# Mutating a nanobody against ribosomal protein uS15

The target was small ribosomal subunit protein uS15 from Bacteroidota.

Target sequence: MRYLRYLPKEKKQEIFEKHGFEKSKTDTGSPEAQIALFTQRINHVTEHLKNNPKDHSSRLGLLKLVGKRKSLLNYLYKRDINRYRAIIAELELRK

Starting nanobody, numbered sequentially rather than by an antibody scheme: EVQLVESGGGLVQAGGSLRLSCVASGITTNFRFAAWYRQPPGNERDWVATIFGSSTLYADSVKGRFTVSRDNAKNTLYLQMNSLEPEDTATYYCWDHKNNIWGQGTLVTVSS

Every structure and outcome here was computed, and none was measured in an assay.

## 1. Positions 50, 52 and 54

Aspartate in place of Thr50, methionine in place of Phe52 and glycine in place of Ser54: a much worse predicted binder than the parent, here the starting nanobody. In the parent's CDR2, Thr50 hydrogen-bonded to target Gln40, Phe52 lay against target Glu32, Ala33, Ala36, Ile87 and Glu90, and Ser54 grazed target Thr28. The variant could not be placed reliably, and no single mutation could be blamed.

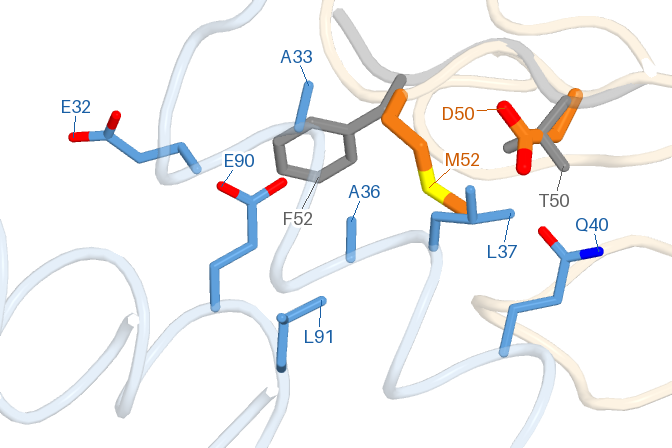
Met52 and Asp50 on the parent's pose near target Ala36 and Gln40, with old side chains gray, new ones orange and target residues blue. The close-ups each come from a single predicted structure, whose polar contacts are dashed; some don't hold up in repeat predictions, and the text doesn't count them.

## 2. Position 32

With lysine in place of Arg32, predicted affinity was seemingly lower than the parent's. Both side chains at this CDR1 position rested on target Glu90 and formed a salt bridge with it, so the contacts did not explain the loss. Arginine's broad guanidinium group may simply engage that carboxylate better than lysine's amine.

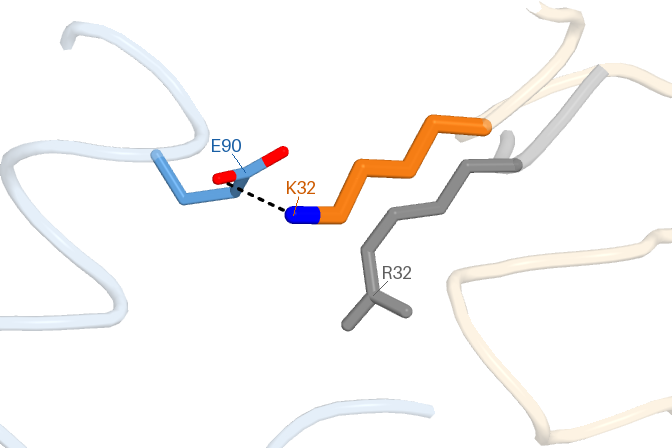
Lysine in place of Arg32, beside target Glu90.

## 3. Positions 33, 57 and 58

Modeling suggested that tyrosine in place of Phe33, valine in place of Leu57 and aspartate in place of Tyr58 greatly loosened binding. Phe33 had covered target Ala36, Gln40 and Leu91, Leu57 had met target Ala33 and Leu37, and Tyr58 had leaned on target Thr26. No dependable complex emerged. Added polarity and reduced bulk may together have spoiled the fit to this largely nonpolar surface.

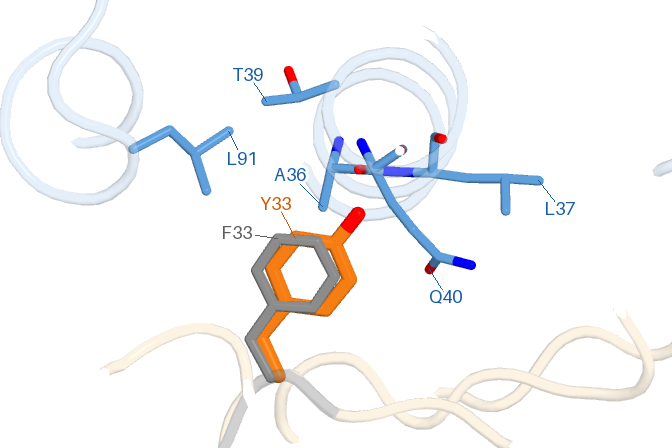
Tyrosine in place of Phe33, overlaid on the parent's pose near target Ala36, Gln40 and Leu91.

## 4. Position 52

Lysine in place of Phe52: a far worse binder in the prediction, with no trustworthy placement. Target Glu32 and Glu90 might seem to invite a positive charge, but the phenyl ring also covered target Ala33, Ala36 and Ile87. Those nonpolar side chains probably needed a broad hydrophobic partner.

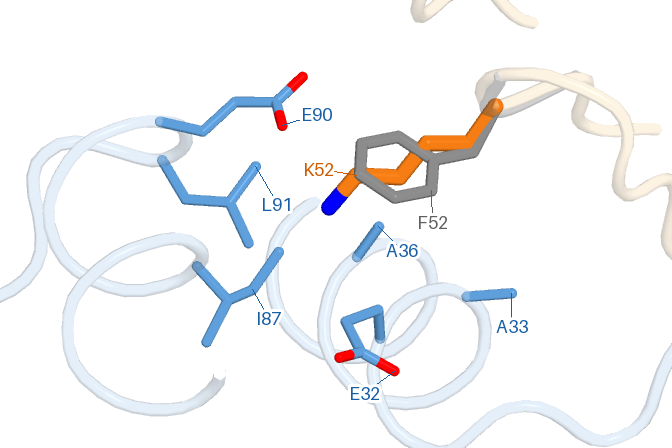
Lysine in place of Phe52, set on the parent's pose among target Glu32, Ala36, Ile87 and Glu90.

## 5. Positions 33, 52 and 95

With threonine in place of Phe33, tyrosine in place of Phe52 and histidine in place of Trp95, computed affinity appeared far lower than the parent's. Trp95 in CDR3 had rested against target Gln40 and His44. An aromatic contact in each CDR became smaller or more polar, and the variant found no convincing orientation. The mutations' separate effects were unknown.

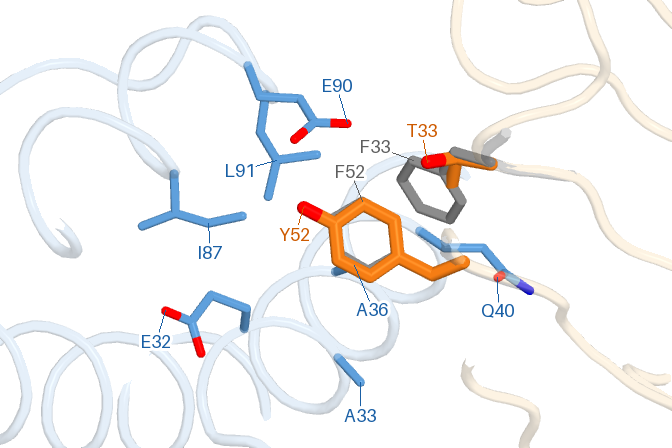
The Tyr52 and Thr33 mutations on the parent's pose, near target Ala36, Gln40, Ile87 and Leu91.

## 6. Position 57

The model indicated that tyrosine in place of Leu57 weakened binding sharply. Leucine had offered a purely hydrocarbon surface to target Ala33 and Leu37. Either the ring's bulk or the cost of burying its hydroxyl could have been responsible, but the complex was too uncertain to tell.

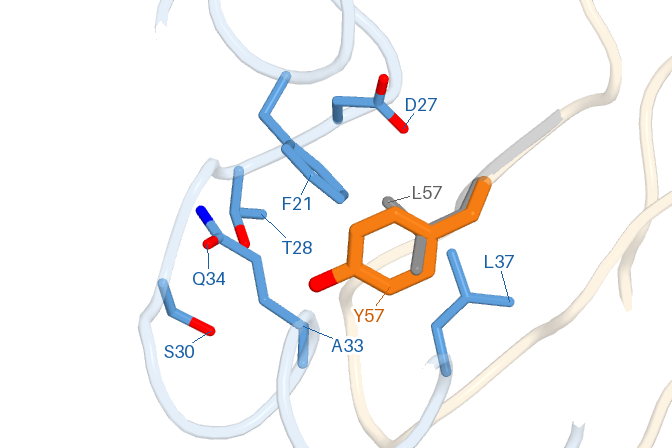
Tyrosine in place of Leu57, laid onto the parent's pose near target Ala33, Gln34 and Leu37.

## 7. Positions 28, 57 and 97

Isoleucine in place of the nanobody's Thr28, phenylalanine in place of Leu57 and valine in place of His97: a better predicted binder, which became the new parent. Position 28 made no lasting contact before or after. Phe57 kept leucine's partners, target Ala33 and Leu37, while position 97 in CDR3 traded target Leu91 for Gln40. Elsewhere, Thr50 gained contact with target Leu37, and Trp95 with target Asn43.

The nanobody may have settled more closely along the helix, although no one mutation could take the credit. A ring evidently fitted at 57, which made the hydroxyl the likelier problem with tyrosine.

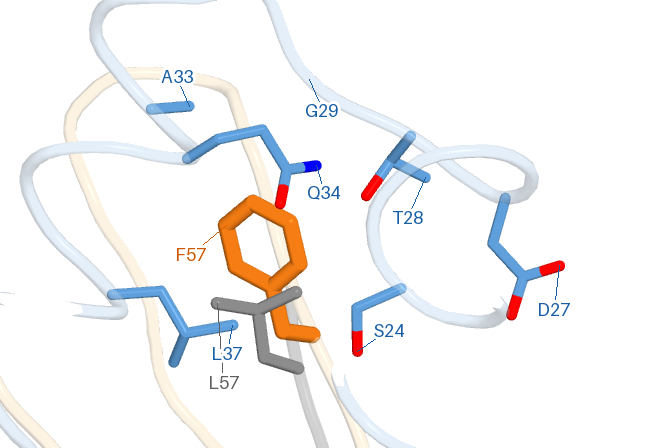
Phenylalanine in place of Leu57, near target Gly29, Ala33 and Leu37.

## 8. Position 57

With tryptophan in place of Phe57, modeled affinity seemed lower than the new parent's. The indole still reached target Ala33 and Leu37, but Thr50 lost its contact with that leucine. The larger ring may have held the neighboring part of the nanobody away from the helix.

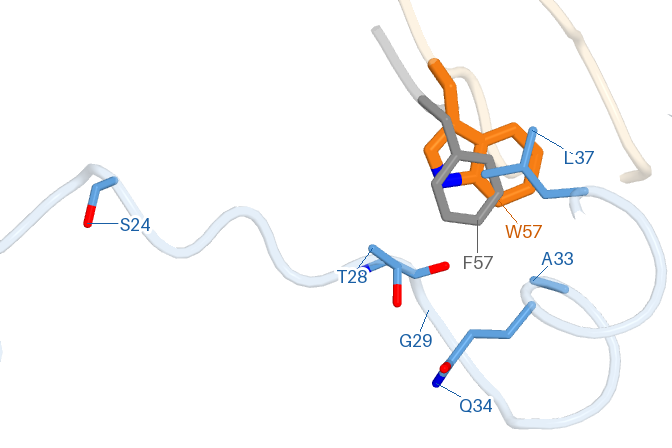
Tryptophan in place of Phe57, beside target Ala33, Gln34 and Leu37.

## 9. Positions 32, 52 and 97

The prediction suggested that lysine in place of Arg32, histidine in place of Phe52 and glutamate in place of Val97 loosened binding severely, leaving no reliable arrangement. Lys32 had already been unfavorable alone. In addition, histidine brought polar nitrogens to the site by target Ala36 and Ile87, and glutamate put a charge where valine had met target Gln40. Any of these could have contributed.

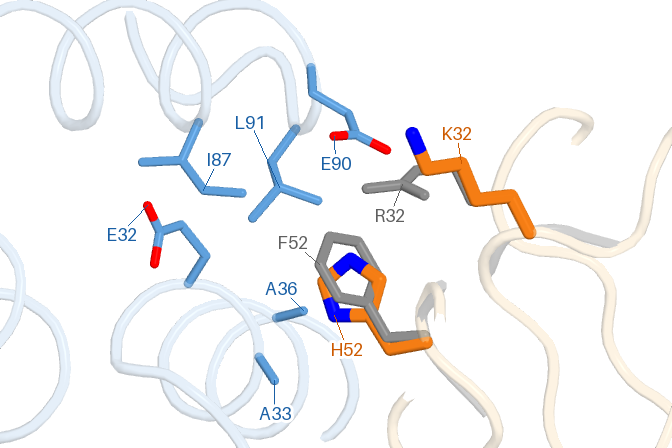
The His52 and Lys32 mutations on the parent's pose, near target Ala36, Ile87 and Glu90.

## 10. Positions 35, 52 and 57

Serine in place of Ala35, with leucine in place of both Phe52 and Phe57: a much poorer binder by prediction. Ala35 had only brushed target Gln40, whereas both rings had pressed on the helix around target Ala33. The variant's contacts could not be trusted. Since leucine is also hydrophobic, ring shape may have mattered, although the serine could not be ruled out.

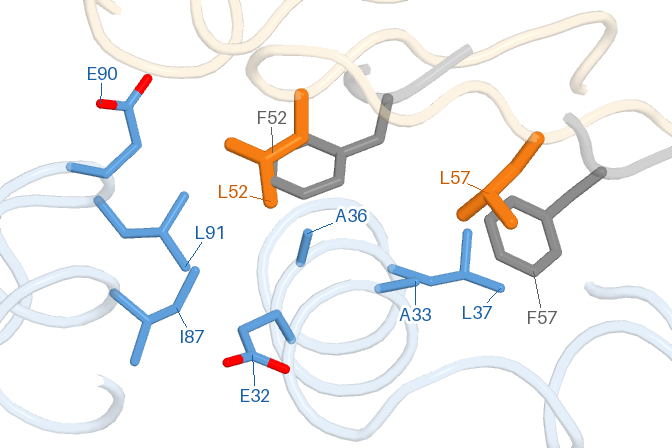
Leucine in place of Phe52 and Phe57, with target Ala33, Ala36, Leu37 and Ile87.

## 11. Position 29

With serine in place of Thr29, expected affinity was about the same as the parent's. Neither residue at this CDR1 position touched the target consistently, so losing a methyl group presumably cost little. The parent kept Thr29.

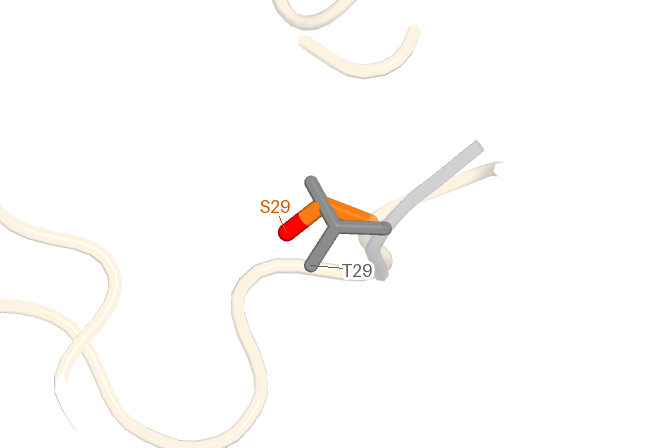
Serine in place of Thr29, with no target residue near enough to draw.

## 12. Positions 52, 57 and 95

Modeling indicated that arginine in place of Phe52, asparagine in place of Phe57 and alanine in place of Trp95 greatly weakened binding. The parent's rings had spanned the target helix from Glu32 to His44. With charged, polar and very short replacements, no credible complex formed, plausibly because so much packing surface disappeared at once.

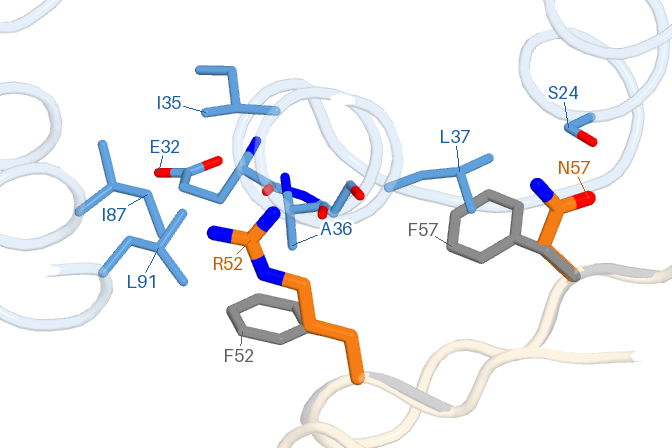
The Arg52 and Asn57 mutations overlaid on the parent's pose, near target Glu32, Ala33, Leu37 and Ile87.

## 13. Positions 32, 57 and 58

Aspartate in place of both Arg32 and Phe57, with serine in place of Tyr58: a far worse predicted binder, lacking a well-defined position on the target. In the parent's arrangement, Asp32 would face the like charge of target Glu90, and Asp57 the nonpolar target Ala33 and Leu37. These seemed likelier causes than losing Tyr58, which had only skimmed target Ser24, but none was tested alone.

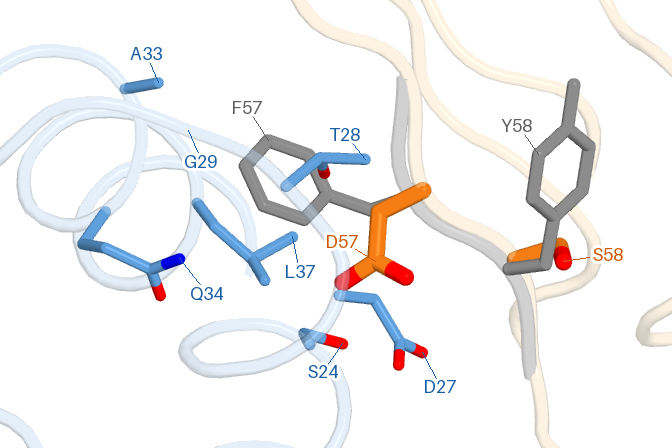
The Asp57 and Ser58 mutations on the parent's pose, near target Ser24, Ala33 and Leu37.

## 14. Position 53

With arginine in place of Gly53, predicted affinity was seemingly higher, and this variant became the parent. Glycine had made no consistent contact. Arginine reached out from CDR2 to lie against target Glu32 and form a salt bridge with target Glu90. Unlike lysine at 52, it supplied a positive charge while leaving the phenyl ring in place, which probably let the loop satisfy both the nonpolar patch and its acidic edge.

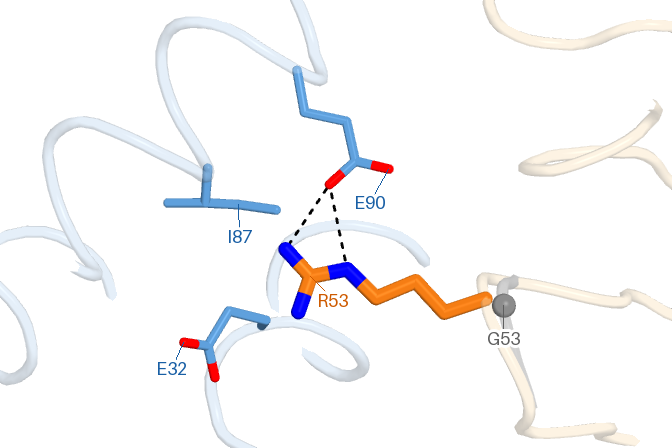
Arginine in place of Gly53, with target Glu32, Ile87 and Glu90.

## 15. Position 97

The model suggested that histidine in place of Val97 loosened binding drastically. Valine had sat against target Gln40, and the reversion could not be positioned with any certainty. This lone mutation supported a role for Val97 in variant 7, perhaps because a compact nonpolar side chain fitted better there. The starting nanobody had accommodated His97, however, so the size of the penalty probably depended on the other mutations.

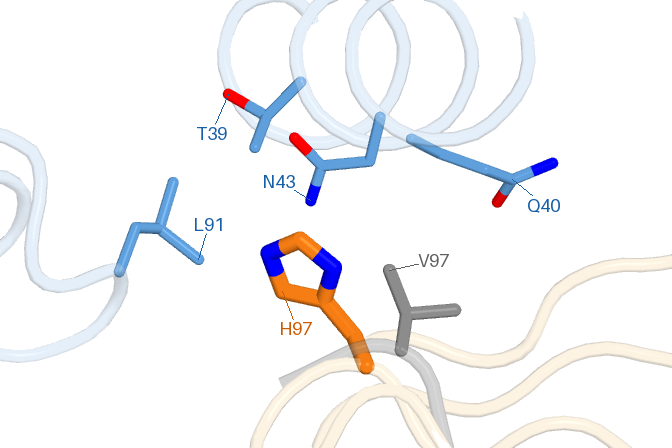
Histidine in place of Val97, laid onto the parent's pose near target Gln40, Asn43 and Leu91.

## 16. Position 52

Alanine in place of Phe52: a much weaker computed binder, with no dependable geometry. A methyl group could hardly span from target Ala33 and Ala36 to Ile87 as the ring had. Because alanine added no charge, this result pointed to loss of the ring itself as damaging, even with Arg53 next door.

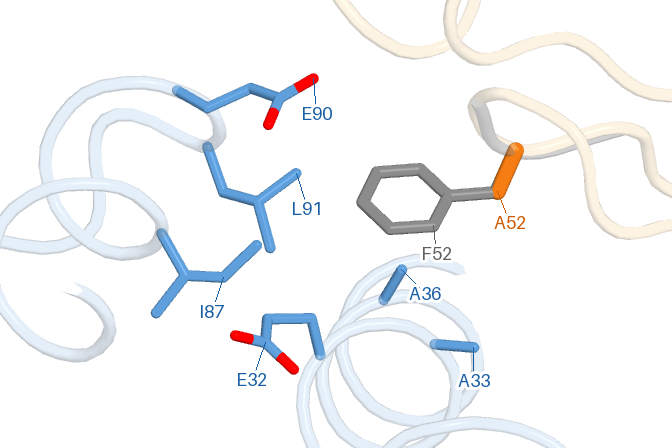
Alanine in place of Phe52, on the parent's pose near target Ala33, Ala36 and Ile87.

## 17. Position 33

With glutamine in place of Phe33, modeled affinity appeared far below the parent's, and the binding mode was unresolved. Glutamine could in principle hydrogen-bond to target Gln40, but its flexible, polar side chain was probably a poor substitute for a ring over target Ala36 and Leu91.

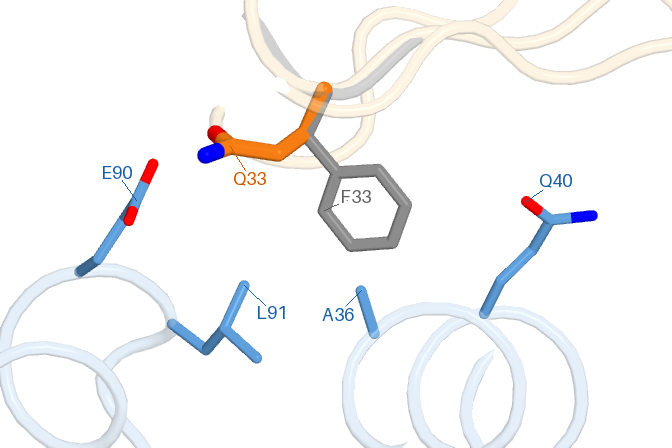
Glutamine in place of Phe33, set on the parent's pose beside target Ala36, Gln40 and Leu91.

## 18. Position 58

The modeled complex suggested that tryptophan in place of Tyr58 left binding essentially unchanged. Tyrosine had made only glancing contact with target Lys23 and Asp27, and tryptophan found no stable partner. The nanobody shifted on the target, and its framework Trp102 gained a hydrogen bond to target Glu47 without net benefit. Tyr58 was retained.

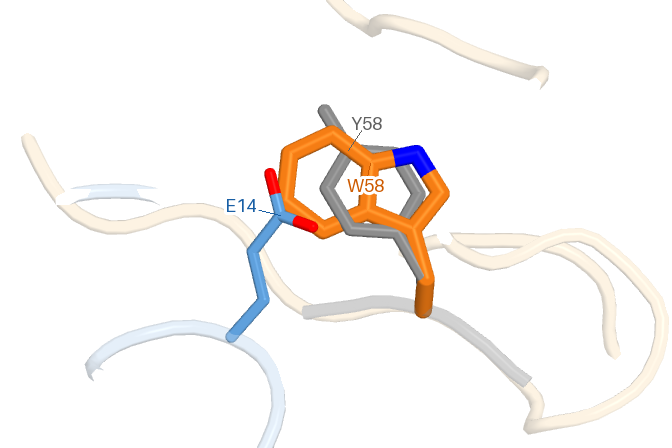
Tryptophan in place of Tyr58, with the parent laid onto the variant's pose and target Glu14 drawn.

## What the predictions favored against uS15

The best design was variant 14, carrying Ile28, Arg53, Phe57 and Val97. It was predicted to bind far better than the starting nanobody, with moderate confidence in its interface.

Final sequence: EVQLVESGGGLVQAGGSLRLSCVASGIITNFRFAAWYRQPPGNERDWVATIFRSSTFYADSVKGRFTVSRDNAKNTLYLQMNSLEPEDTATYYCWDVKNNIWGQGTLVTVSS

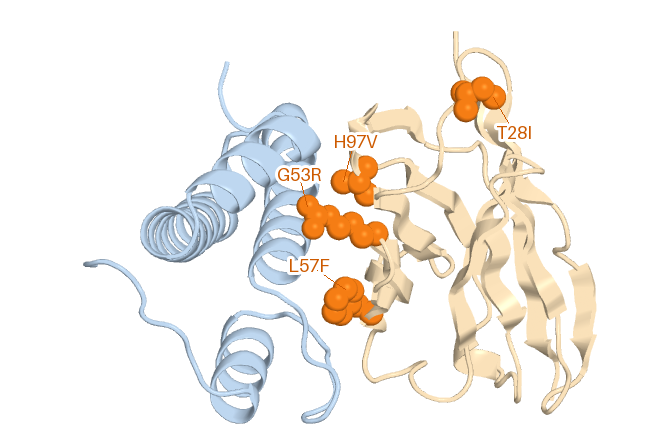
The whole final complex, with the target pale blue, the nanobody pale orange and side chains that differ from the start as orange spheres.

The predictions favored phenylalanines at nanobody positions 33, 52 and 57, covering the nonpolar helical surface formed by target Ala33, Ala36, Leu37, Ile87 and Leu91. At its acidic edge they favored arginines at 32 and 53, both paired with target Glu90.

Further along, Thr50 and framework Tyr37 hydrogen-bonded to target Gln40, with Trp95 and the compact Val97 packed against it. Tyr37, Trp95 and Trp102 also met target His44. Of this group, only position 97 was mutated alone, so the preferences at the others were less certain.

The changes to avoid, by these predictions, were polar or charged replacements for the phenylalanines, alanine at 52, tyrosine or tryptophan at 57, lysine at 32 and a return to histidine at 97. The peripheral nanobody positions 29 and 58 tolerated conservative mutations but gained nothing from them.